Designing a minibinder for an HD domain-containing protein

The target, an HD domain-containing protein from Rhabditomorpha (possibly a single domain of it): MLQAIQEIASLVPVTVSGNQWVELWREYEAQKTLEAKVVKHLDKFDMIAQAYEYERKYGIDLSQFFESTKTVFTMAPFVTWDAELRKQRDEWLKRNRSVDE

The starting binder, 89 residues long: MDEDYERGRRRVRERAEATTDPGEREFLLANDEFLNRVRSFGLPPEELVDLLLEVAASSDSAGEMSAVMLLGKFAHRARMEREIERQLQ

Predicted structure:
Amino acid sequence: MLQAIQEIASLVPVTVSGNQWVELWREYEAQKTLEAKVVKHLDKFDMIAQAYEYERKYGIDLSQFFESTKTVFTMAPFVTWDAELRKQRDEWLKRNRSVDE
Amino acid sequence: MDEDYERGRRRVRERAEATTDPGEREFLLANDEFLNRVRSFGLPPEELVDLLLEVAASSDSAGEMSAVMLLGKFAHRARMEREIERQLQ
């Protein structure tokens, strides 16, 4: 765990020292603070948004990223944002999959 | 909807320019980029902008948390690119 965190920190050349990463990760994992909760929602929404872009660009299946986040979004406005993105994806898939079949 | 995003991003950038806290600035600039990225989905941005400004003003760890966002972005992209290669190979 600590080694994996240190490896990730080496990829970020900016403002956070390696010693700070353990405490930051503990705050993030605890999900007690507003900032930790918001950052998690931003991170996961950015992930599914990018997955949807890649699905459209490459015609591939990234469903695993959508399945793993089905219950993540619990605060406004992310609940609505999540639902709308998935609706757009469903409509896109119907339009594009039916042509291929 | 573009006008709503331009207004929201201006609010975020103006706060980032006004603050003397480097962590607050980094958090706000990272989220300005996020807003630009998601604007194409037609999602109303005002509630999120309000939330981002609240976090930036009230959080002792906003700057450090922006680093978590950056790490997440790189990790997710790497996983997706590997999956793309697997499916196209």

The site is mostly helical. The binder's helices 2 and 3 and the loop between them cover target Leu42, Phe45 and Trp81. The next loop passes the acidic target Glu27 and Glu35, and helix 4 runs from target Trp21 to Tyr54 and Tyr58. All structures and binding changes here come from a model's predictions, with nothing measured. Every substitution is in the binder, and each variant is made from and compared with the incumbent, the best design so far.

1. Q: What do Y5W and E64Y do? A: Predicted affinity falls. Trp5 in helix 1 rests on target Trp81, which tyrosine only grazed, and Tyr64 in helix 4 adds target Val16 to its contact with Leu24. Binder Ser59 and Ser61 lose their hydrogen bonds to the target glutamates, though Ser58 gains one. The added aromatic contact brings no net benefit.

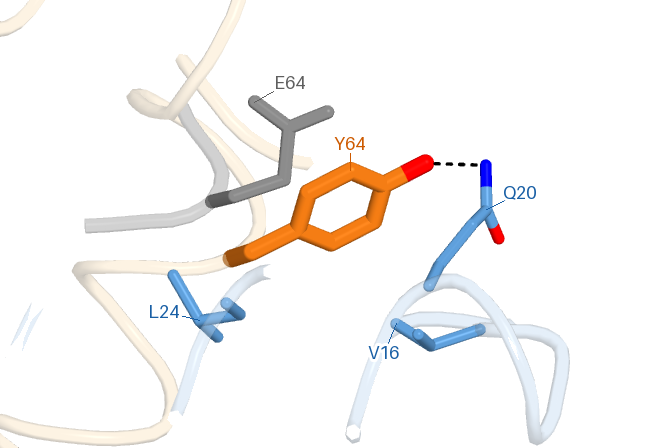
E64Y beside target Val16, Gln20 and Leu24, with the old side chain gray, the new one orange and the target's residues blue. Dashes in these pictures mark polar contacts in a single prediction; the text counts only contacts that most of the models share.

2. Q: How do L52V and R79E fare? A: Predicted binding is about unchanged, and the incumbent stays. Val52 in helix 3 loses a faint contact with target Leu42. Glu79 in helix 4 stays on target Phe65 and hydrogen-bonds to the backbone of Met1. The same serine bonds disappear as in variant 1, so their loss alone probably does not explain that result.

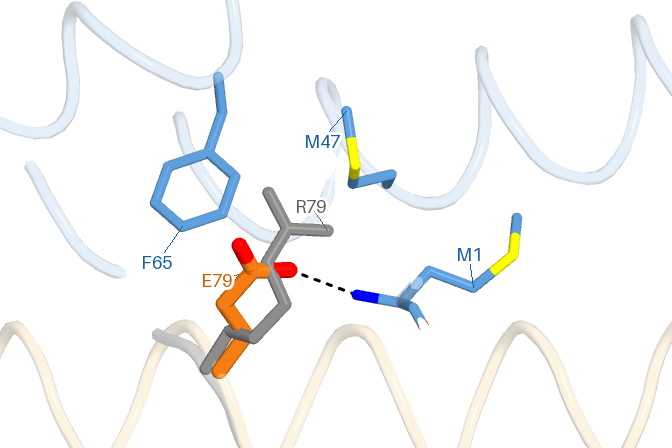
R79E with target Met1, Met47 and Phe65.

3. Q: What follows from E54L and L71F? A: The prediction hardly moves, so neither is kept. Position 54 in helix 3 lets go of target Leu34, and position 71 in helix 4 lets go of target Ile8. New polar contacts from binder Asp60 and Ser61 to target Lys32 may compensate.

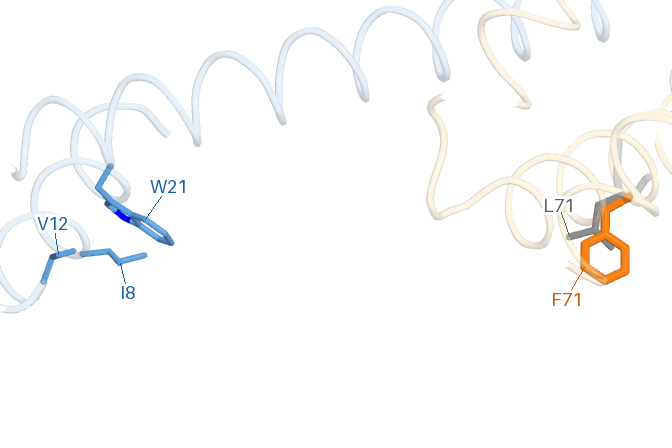
L71F with target Ile8, Val12 and Trp21.

4. Q: What happens with A62V, H76P and I84V, all in helix 4? A: There is a large predicted gain, and this becomes the incumbent. Position 62 has no steady target contact either way. Pro76 gives up histidine's hydrogen bond to target Asp43, while binder Arg77 forms a salt bridge there. Val84 keeps target Tyr54, Tyr58 and Ile60 and adds Leu62, and binder Val68 reaches target Trp21 and Trp25. Smaller side chains at 76 and 84 may let the helix seat better, but no substitution can be credited alone.

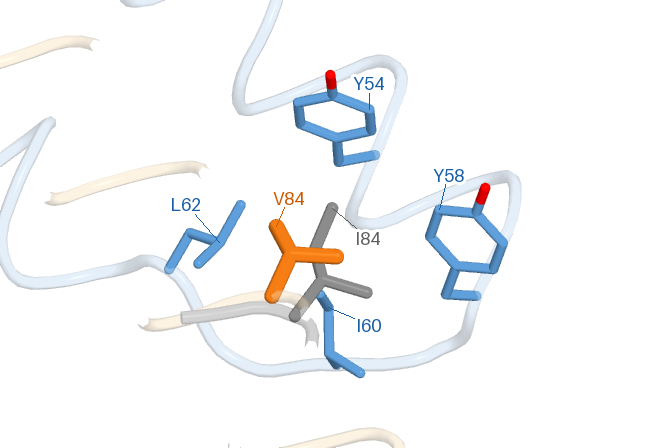
I84V among target Tyr54, Tyr58, Ile60 and Leu62.

5. Q: What is the effect of L43Y, E47Q and L88V? A: The variant is a poorer predicted binder. Tyr43, in the loop after helix 2, keeps leucine's contacts with target Phe45, Trp81 and Glu84 and hydrogen-bonds to the Leu85 backbone. Gln47 and Val88 keep their partners. However, binder Phe34 leaves target Trp81 and binder Val38 leaves target Phe45, suggesting disturbed packing around those rings.

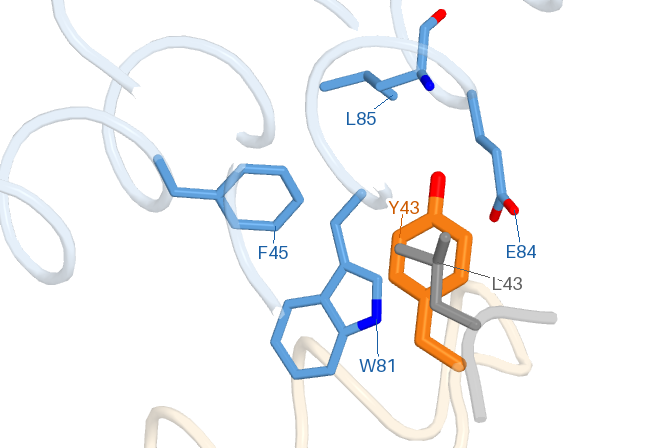
L43Y with target Phe45, Trp81, Glu84 and Leu85.

6. Q: How does the complex respond to L43W, F74Y and E81L? A: They are predicted to destabilize it greatly. Trp43 adds a contact with target Leu85, but Tyr74 leaves target Met1 and Ala4, and Leu81 cannot make glutamate's hydrogen bond to target Tyr54. Binder Arg77 also loses its salt bridge, so damage along helix 4 may contribute.

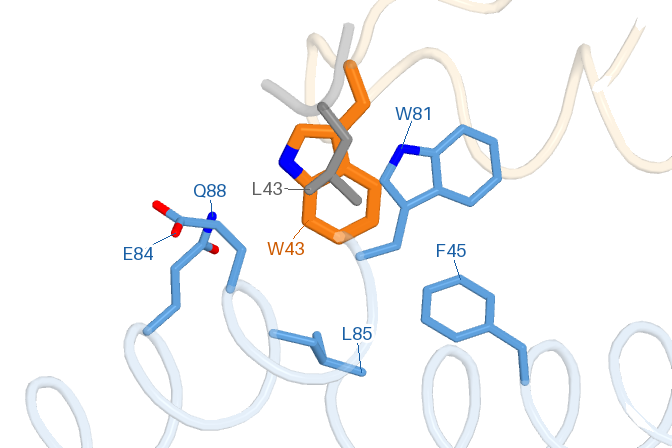
L43W with target Phe45, Trp81, Glu84, Leu85 and Gln88.

7. Q: Do P45D and R79Y help or hurt? A: They are expected to hurt badly. Tyr79 turns light contact with target Gln64 and Phe65 into packing and a hydrogen bond. Asp45, like the proline, only brushes target Trp81. Removing proline may alter the start of helix 3, since binder Leu48 and Leu52 lose target Pro77 and Leu42, respectively.

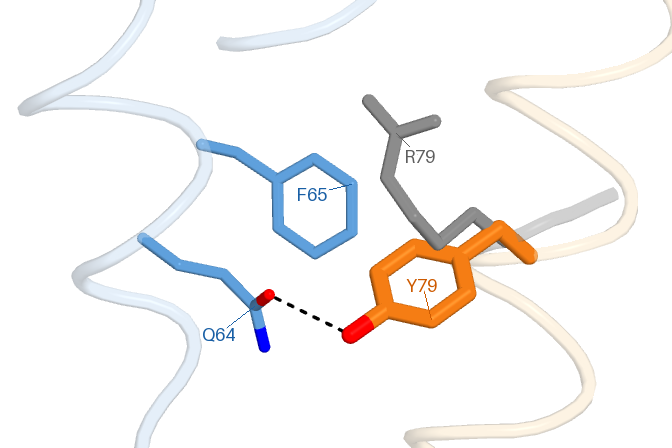
R79Y beside target Gln64 and Phe65.

8. Q: What comes of the loop substitutions F41Y and S61R? A: Predicted affinity rises, and both pass into the new incumbent. Tyr41 keeps the ring's packing on target Ala49, Tyr52 and Leu85 and the backbone bond to Gln88, while its hydroxyl adds a hydrogen bond to target Glu53. Arg61 replaces serine's hydrogen bond to target Glu35 with salt bridges to both Glu27 and Glu35. Each suits its acidic neighbors, though their shares of the gain are unknown.

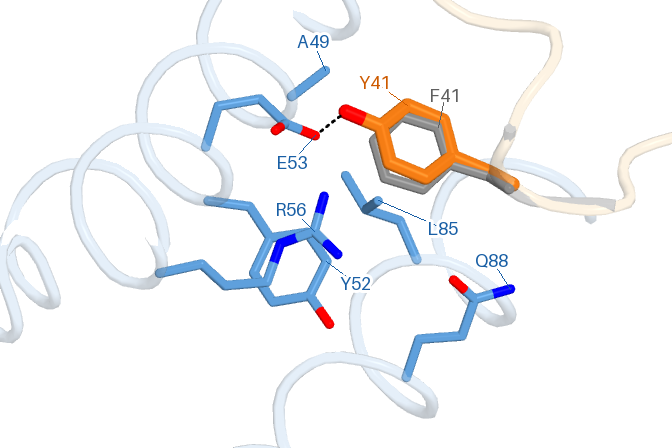
F41Y with target Ala49, Tyr52, Glu53, Arg56, Leu85 and Gln88.

9. Q: What do L43D, Q87R and L88R do? A: The predicted loss is large. Asp43 abandons target Phe45 and Glu84 and scarcely reaches Trp81, and nearby binder Tyr41 loses its hydrogen bonds. A short, charged side chain is probably ill suited to covering aromatic rings. At the end of helix 4 both arginines still touch the target, but position 87 loses its bond to the backbone of target Asp61.

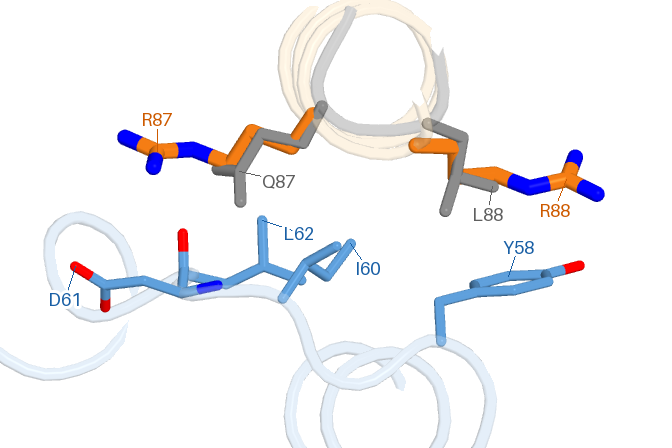
Q87R and L88R with target Tyr58, Ile60, Asp61 and Leu62.

10. Q: How do R37T and E47W fare? A: Predicted affinity falls steeply, and the model cannot place the binder reliably. In the incumbent, Arg37 in helix 2 forms a salt bridge with target Asp46, and Glu47 in helix 3 lies on target Pro77. Threonine cannot supply that charge and tryptophan may be too bulky, but both explanations are conjecture.

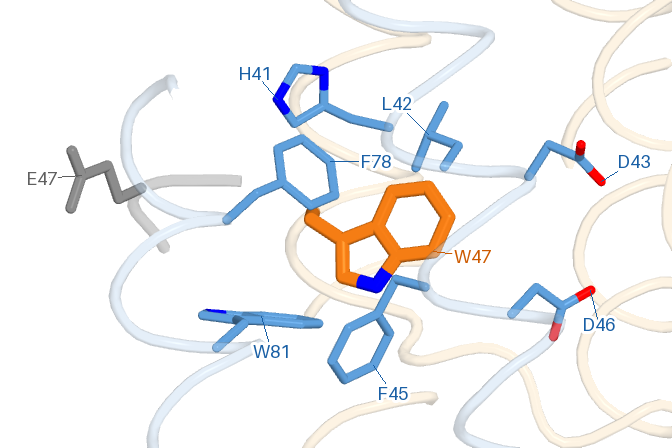
E47W, laid onto the incumbent's pose, with target residues including Phe45, Phe78 and Trp81.

11. Q: What happens with Y41K and E64I? A: This is a much poorer predicted binder. Lys41 forms a salt bridge with target Glu53, but loses Ala49 and brings its positive charge close to target Arg56. A neutral ring probably suits this mixed-charge spot better. Ile64 adds target Trp21, while binder Ala67 loses it.

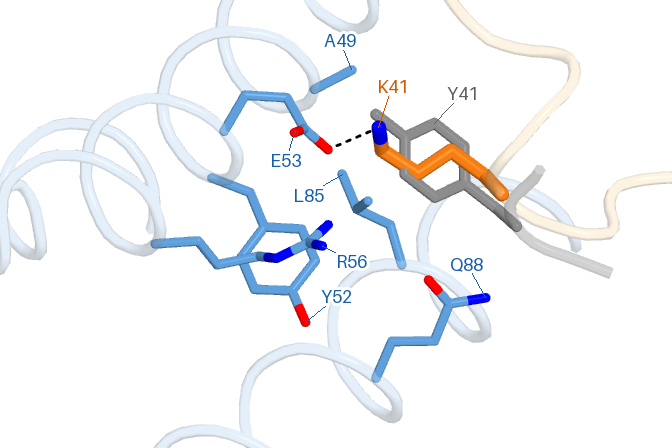
Y41K with target Ala49, Tyr52, Glu53, Arg56, Leu85 and Gln88.

12. Q: What is the result of N31F, P44V and L52Y? A: A large predicted loss follows, with no trustworthy arrangement of the complex. In the incumbent, Asn31 grazes target Leu42, Leu52 packs against it, and Pro44 grazes target Trp81. Two new rings could crowd Leu42, or the loop could miss its proline, but there are no dependable contacts to check.

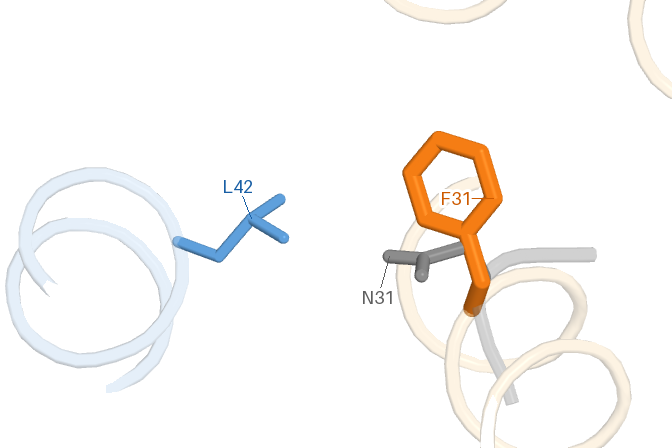
N31F beside target Leu42.

13. Q: How do Y41F, S59G and R61P change the prediction? A: Predicted affinity drops sharply. Phe41 keeps its packing but has no hydroxyl for target Glu53. Gly59 loses target Glu35, and Pro61 trades both salt bridges for contact with target Leu24. Binder Asp60 now lies near target Glu27 and Glu35, so repulsion plausibly replaces attraction.

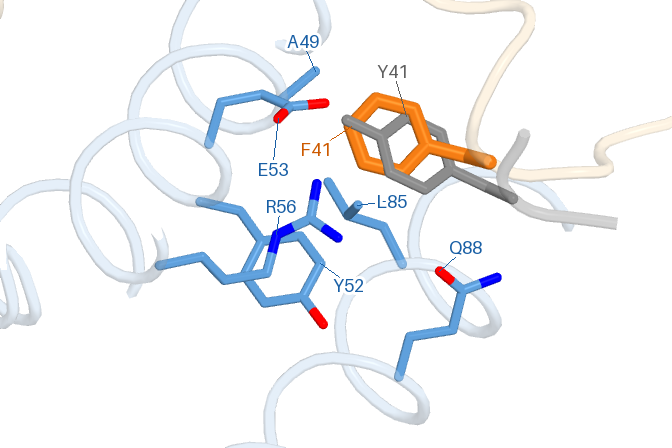
Y41F with target Ala49, Tyr52, Glu53, Arg56, Leu85 and Gln88.

14. Q: What about L71K and R77H in helix 4? A: They are predicted to destabilize the complex. Leu71 packs on target Ile5, Ile8 and Trp21, whereas lysine leaves this hydrophobic patch and only skims Pro13. His77, shorter than arginine and mostly uncharged, touches target Asp46 and Met47 but loses the salt bridge and backbone bond to Asp43. Either loss could matter.

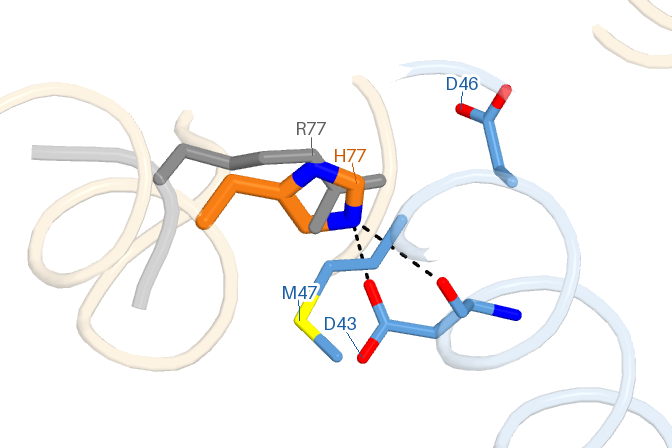
R77H with target Asp43, Asp46 and Met47.

15. Q: What do R37K and P44T do? A: They are expected to hurt considerably. Lys37 keeps the salt bridge to target Asp46 and adds a hydrogen bond to Gln50, and Thr44 grazes target Trp81 as proline did. These contacts do not explain the loss. The loop may depend on proline's rigidity, since binder Val38 and Leu48 on either side lose packing.

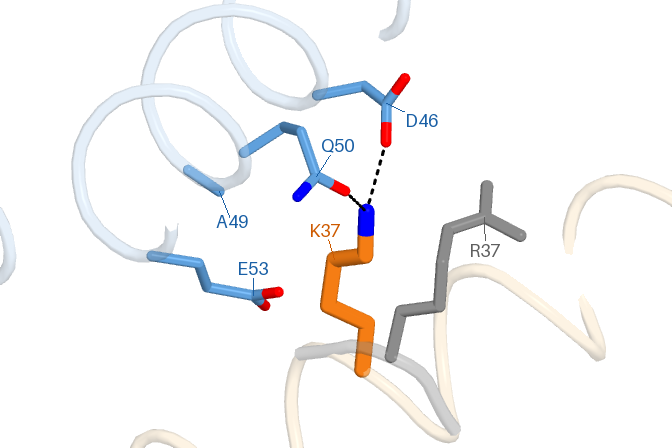
R37K with target Asp46, Ala49, Gln50 and Glu53.

16. Q: How do L43Y, L48I and F74T fare together? A: The variant is a far poorer predicted binder. Tyr43 loses target Phe45. Ile48 in helix 3 keeps target Pro77, Phe78 and Trp81 but loses Leu42, perhaps because it branches closer to the backbone. Thr74 exchanges target Ala4 and Ile8 for Ile5. Hydrophobic packing thins at all three positions.

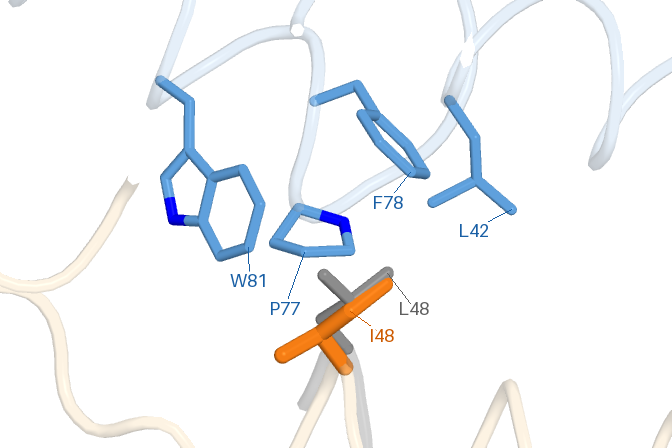
L48I among target Leu42, Pro77, Phe78 and Trp81.

17. Q: What follows from L43E and L51K? A: Predicted affinity falls a long way, and the binder's placement becomes uncertain. In the incumbent, Leu43 covers target Phe45 and Trp81 beside Glu84, and Leu51 in helix 3 sits on target Val38 and Met75. Burying charges on these largely nonpolar surfaces would probably be costly.

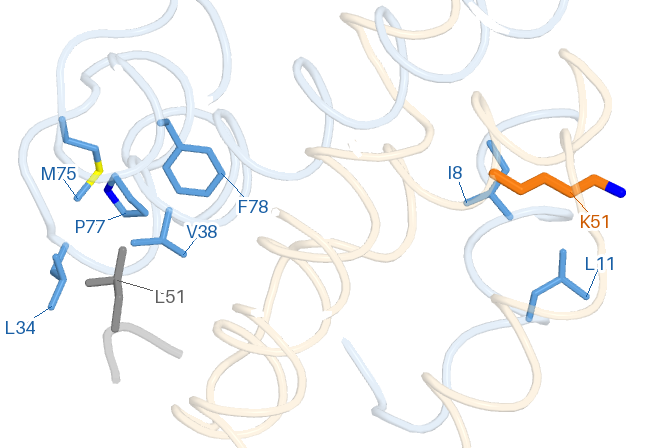
L51K, laid onto the incumbent's pose, with target residues including Leu34, Val38, Met75 and Phe78.

18. Q: What is the effect of P76Y, R79I and V84M? A: The result is a predicted loss. Tyr76 hydrogen-bonds to target Asp46 and packs on Met47 and Gln50, engaging far more than proline did. Ile79 packs on target Phe65, while Met84 loses target Leu62. Binder Tyr41 loses its bond to target Glu53, and binder Arg61 its bridge to target Glu35. Extra bulk in helix 4 may shift the whole binder.

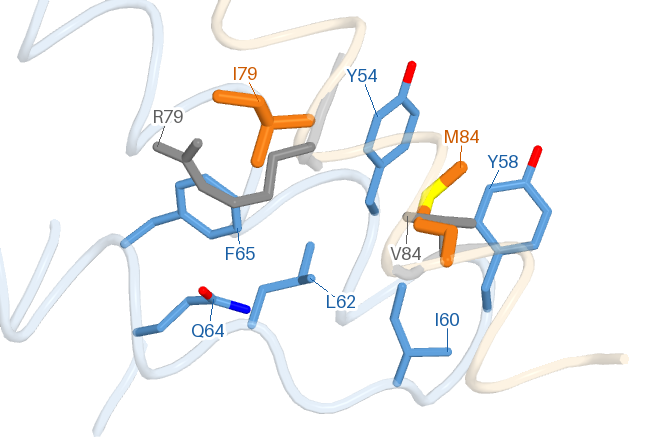
V84M and R79I with target Tyr54, Tyr58, Ile60, Leu62, Gln64 and Phe65.

19. Q: What happens with E26I, V38W and L71I? A: They are predicted to destabilize the complex severely. In helix 2, Ile26 moves from target Pro13 to Leu11 and Val12. Trp38 touches target Phe45 and Trp81 as valine did, but binder Phe34 loses both, suggesting crowding. Ile71 keeps target Trp21 and loses Ile5 and Ile8.

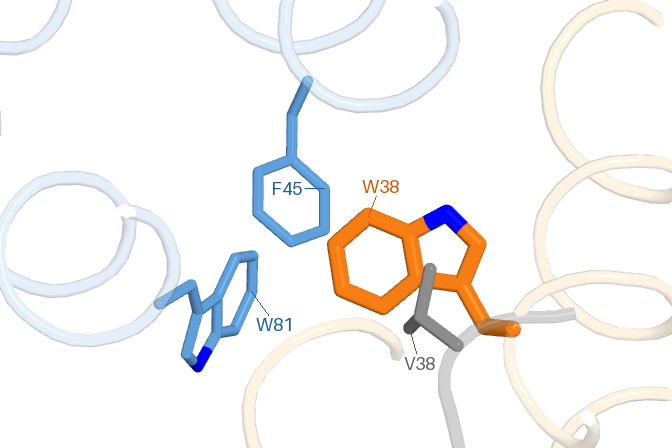
V38W against target Phe45 and Trp81.

The best design overall is variant 8, carrying F41Y, S61R, A62V, H76P and I84V. It is a far better predicted binder than the start, and the model is confident of its interface.

Its sequence: MDEDYERGRRRVRERAEATTDPGEREFLLANDEFLNRVRSYGLPPEELVDLLLEVAASSDRVGEMSAVMLLGKFAPRARMEREVERQLQ

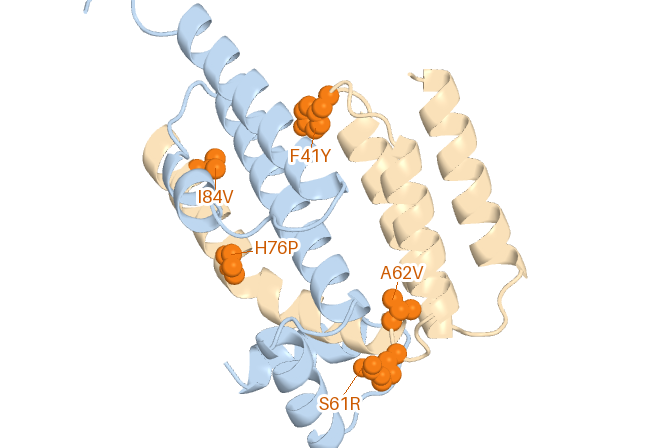
The whole final complex, with the target pale blue, the binder pale orange and side chains that differ from the start as orange spheres.

What does this target want from a binder? Because substitutions always come in groups, each preference is an inference. The predictions favor hydrophobic cover for target Leu42, Phe45 and Trp81, supplied by binder Phe34, Val38, Leu43 and Leu48, with Leu51 on target Val38 and Met75. Along helix 4 they favor nonpolar side chains at 65, 68, 71, 74 and 80, and compact ones at 76 and 84.

Around that packing, the predictions favor partners for the target's acids: binder Arg37 for Asp46, Arg61 for Glu27 and Glu35, Arg77 for Asp43, and the neutral Tyr41 for Glu53. They disfavor charges at binder positions 41, 43, 51 and 71, large rings at 38 and 43, and replacing binder Pro44 or Pro45. A new contact at one position is a poor guide to predicted affinity when others are lost around it.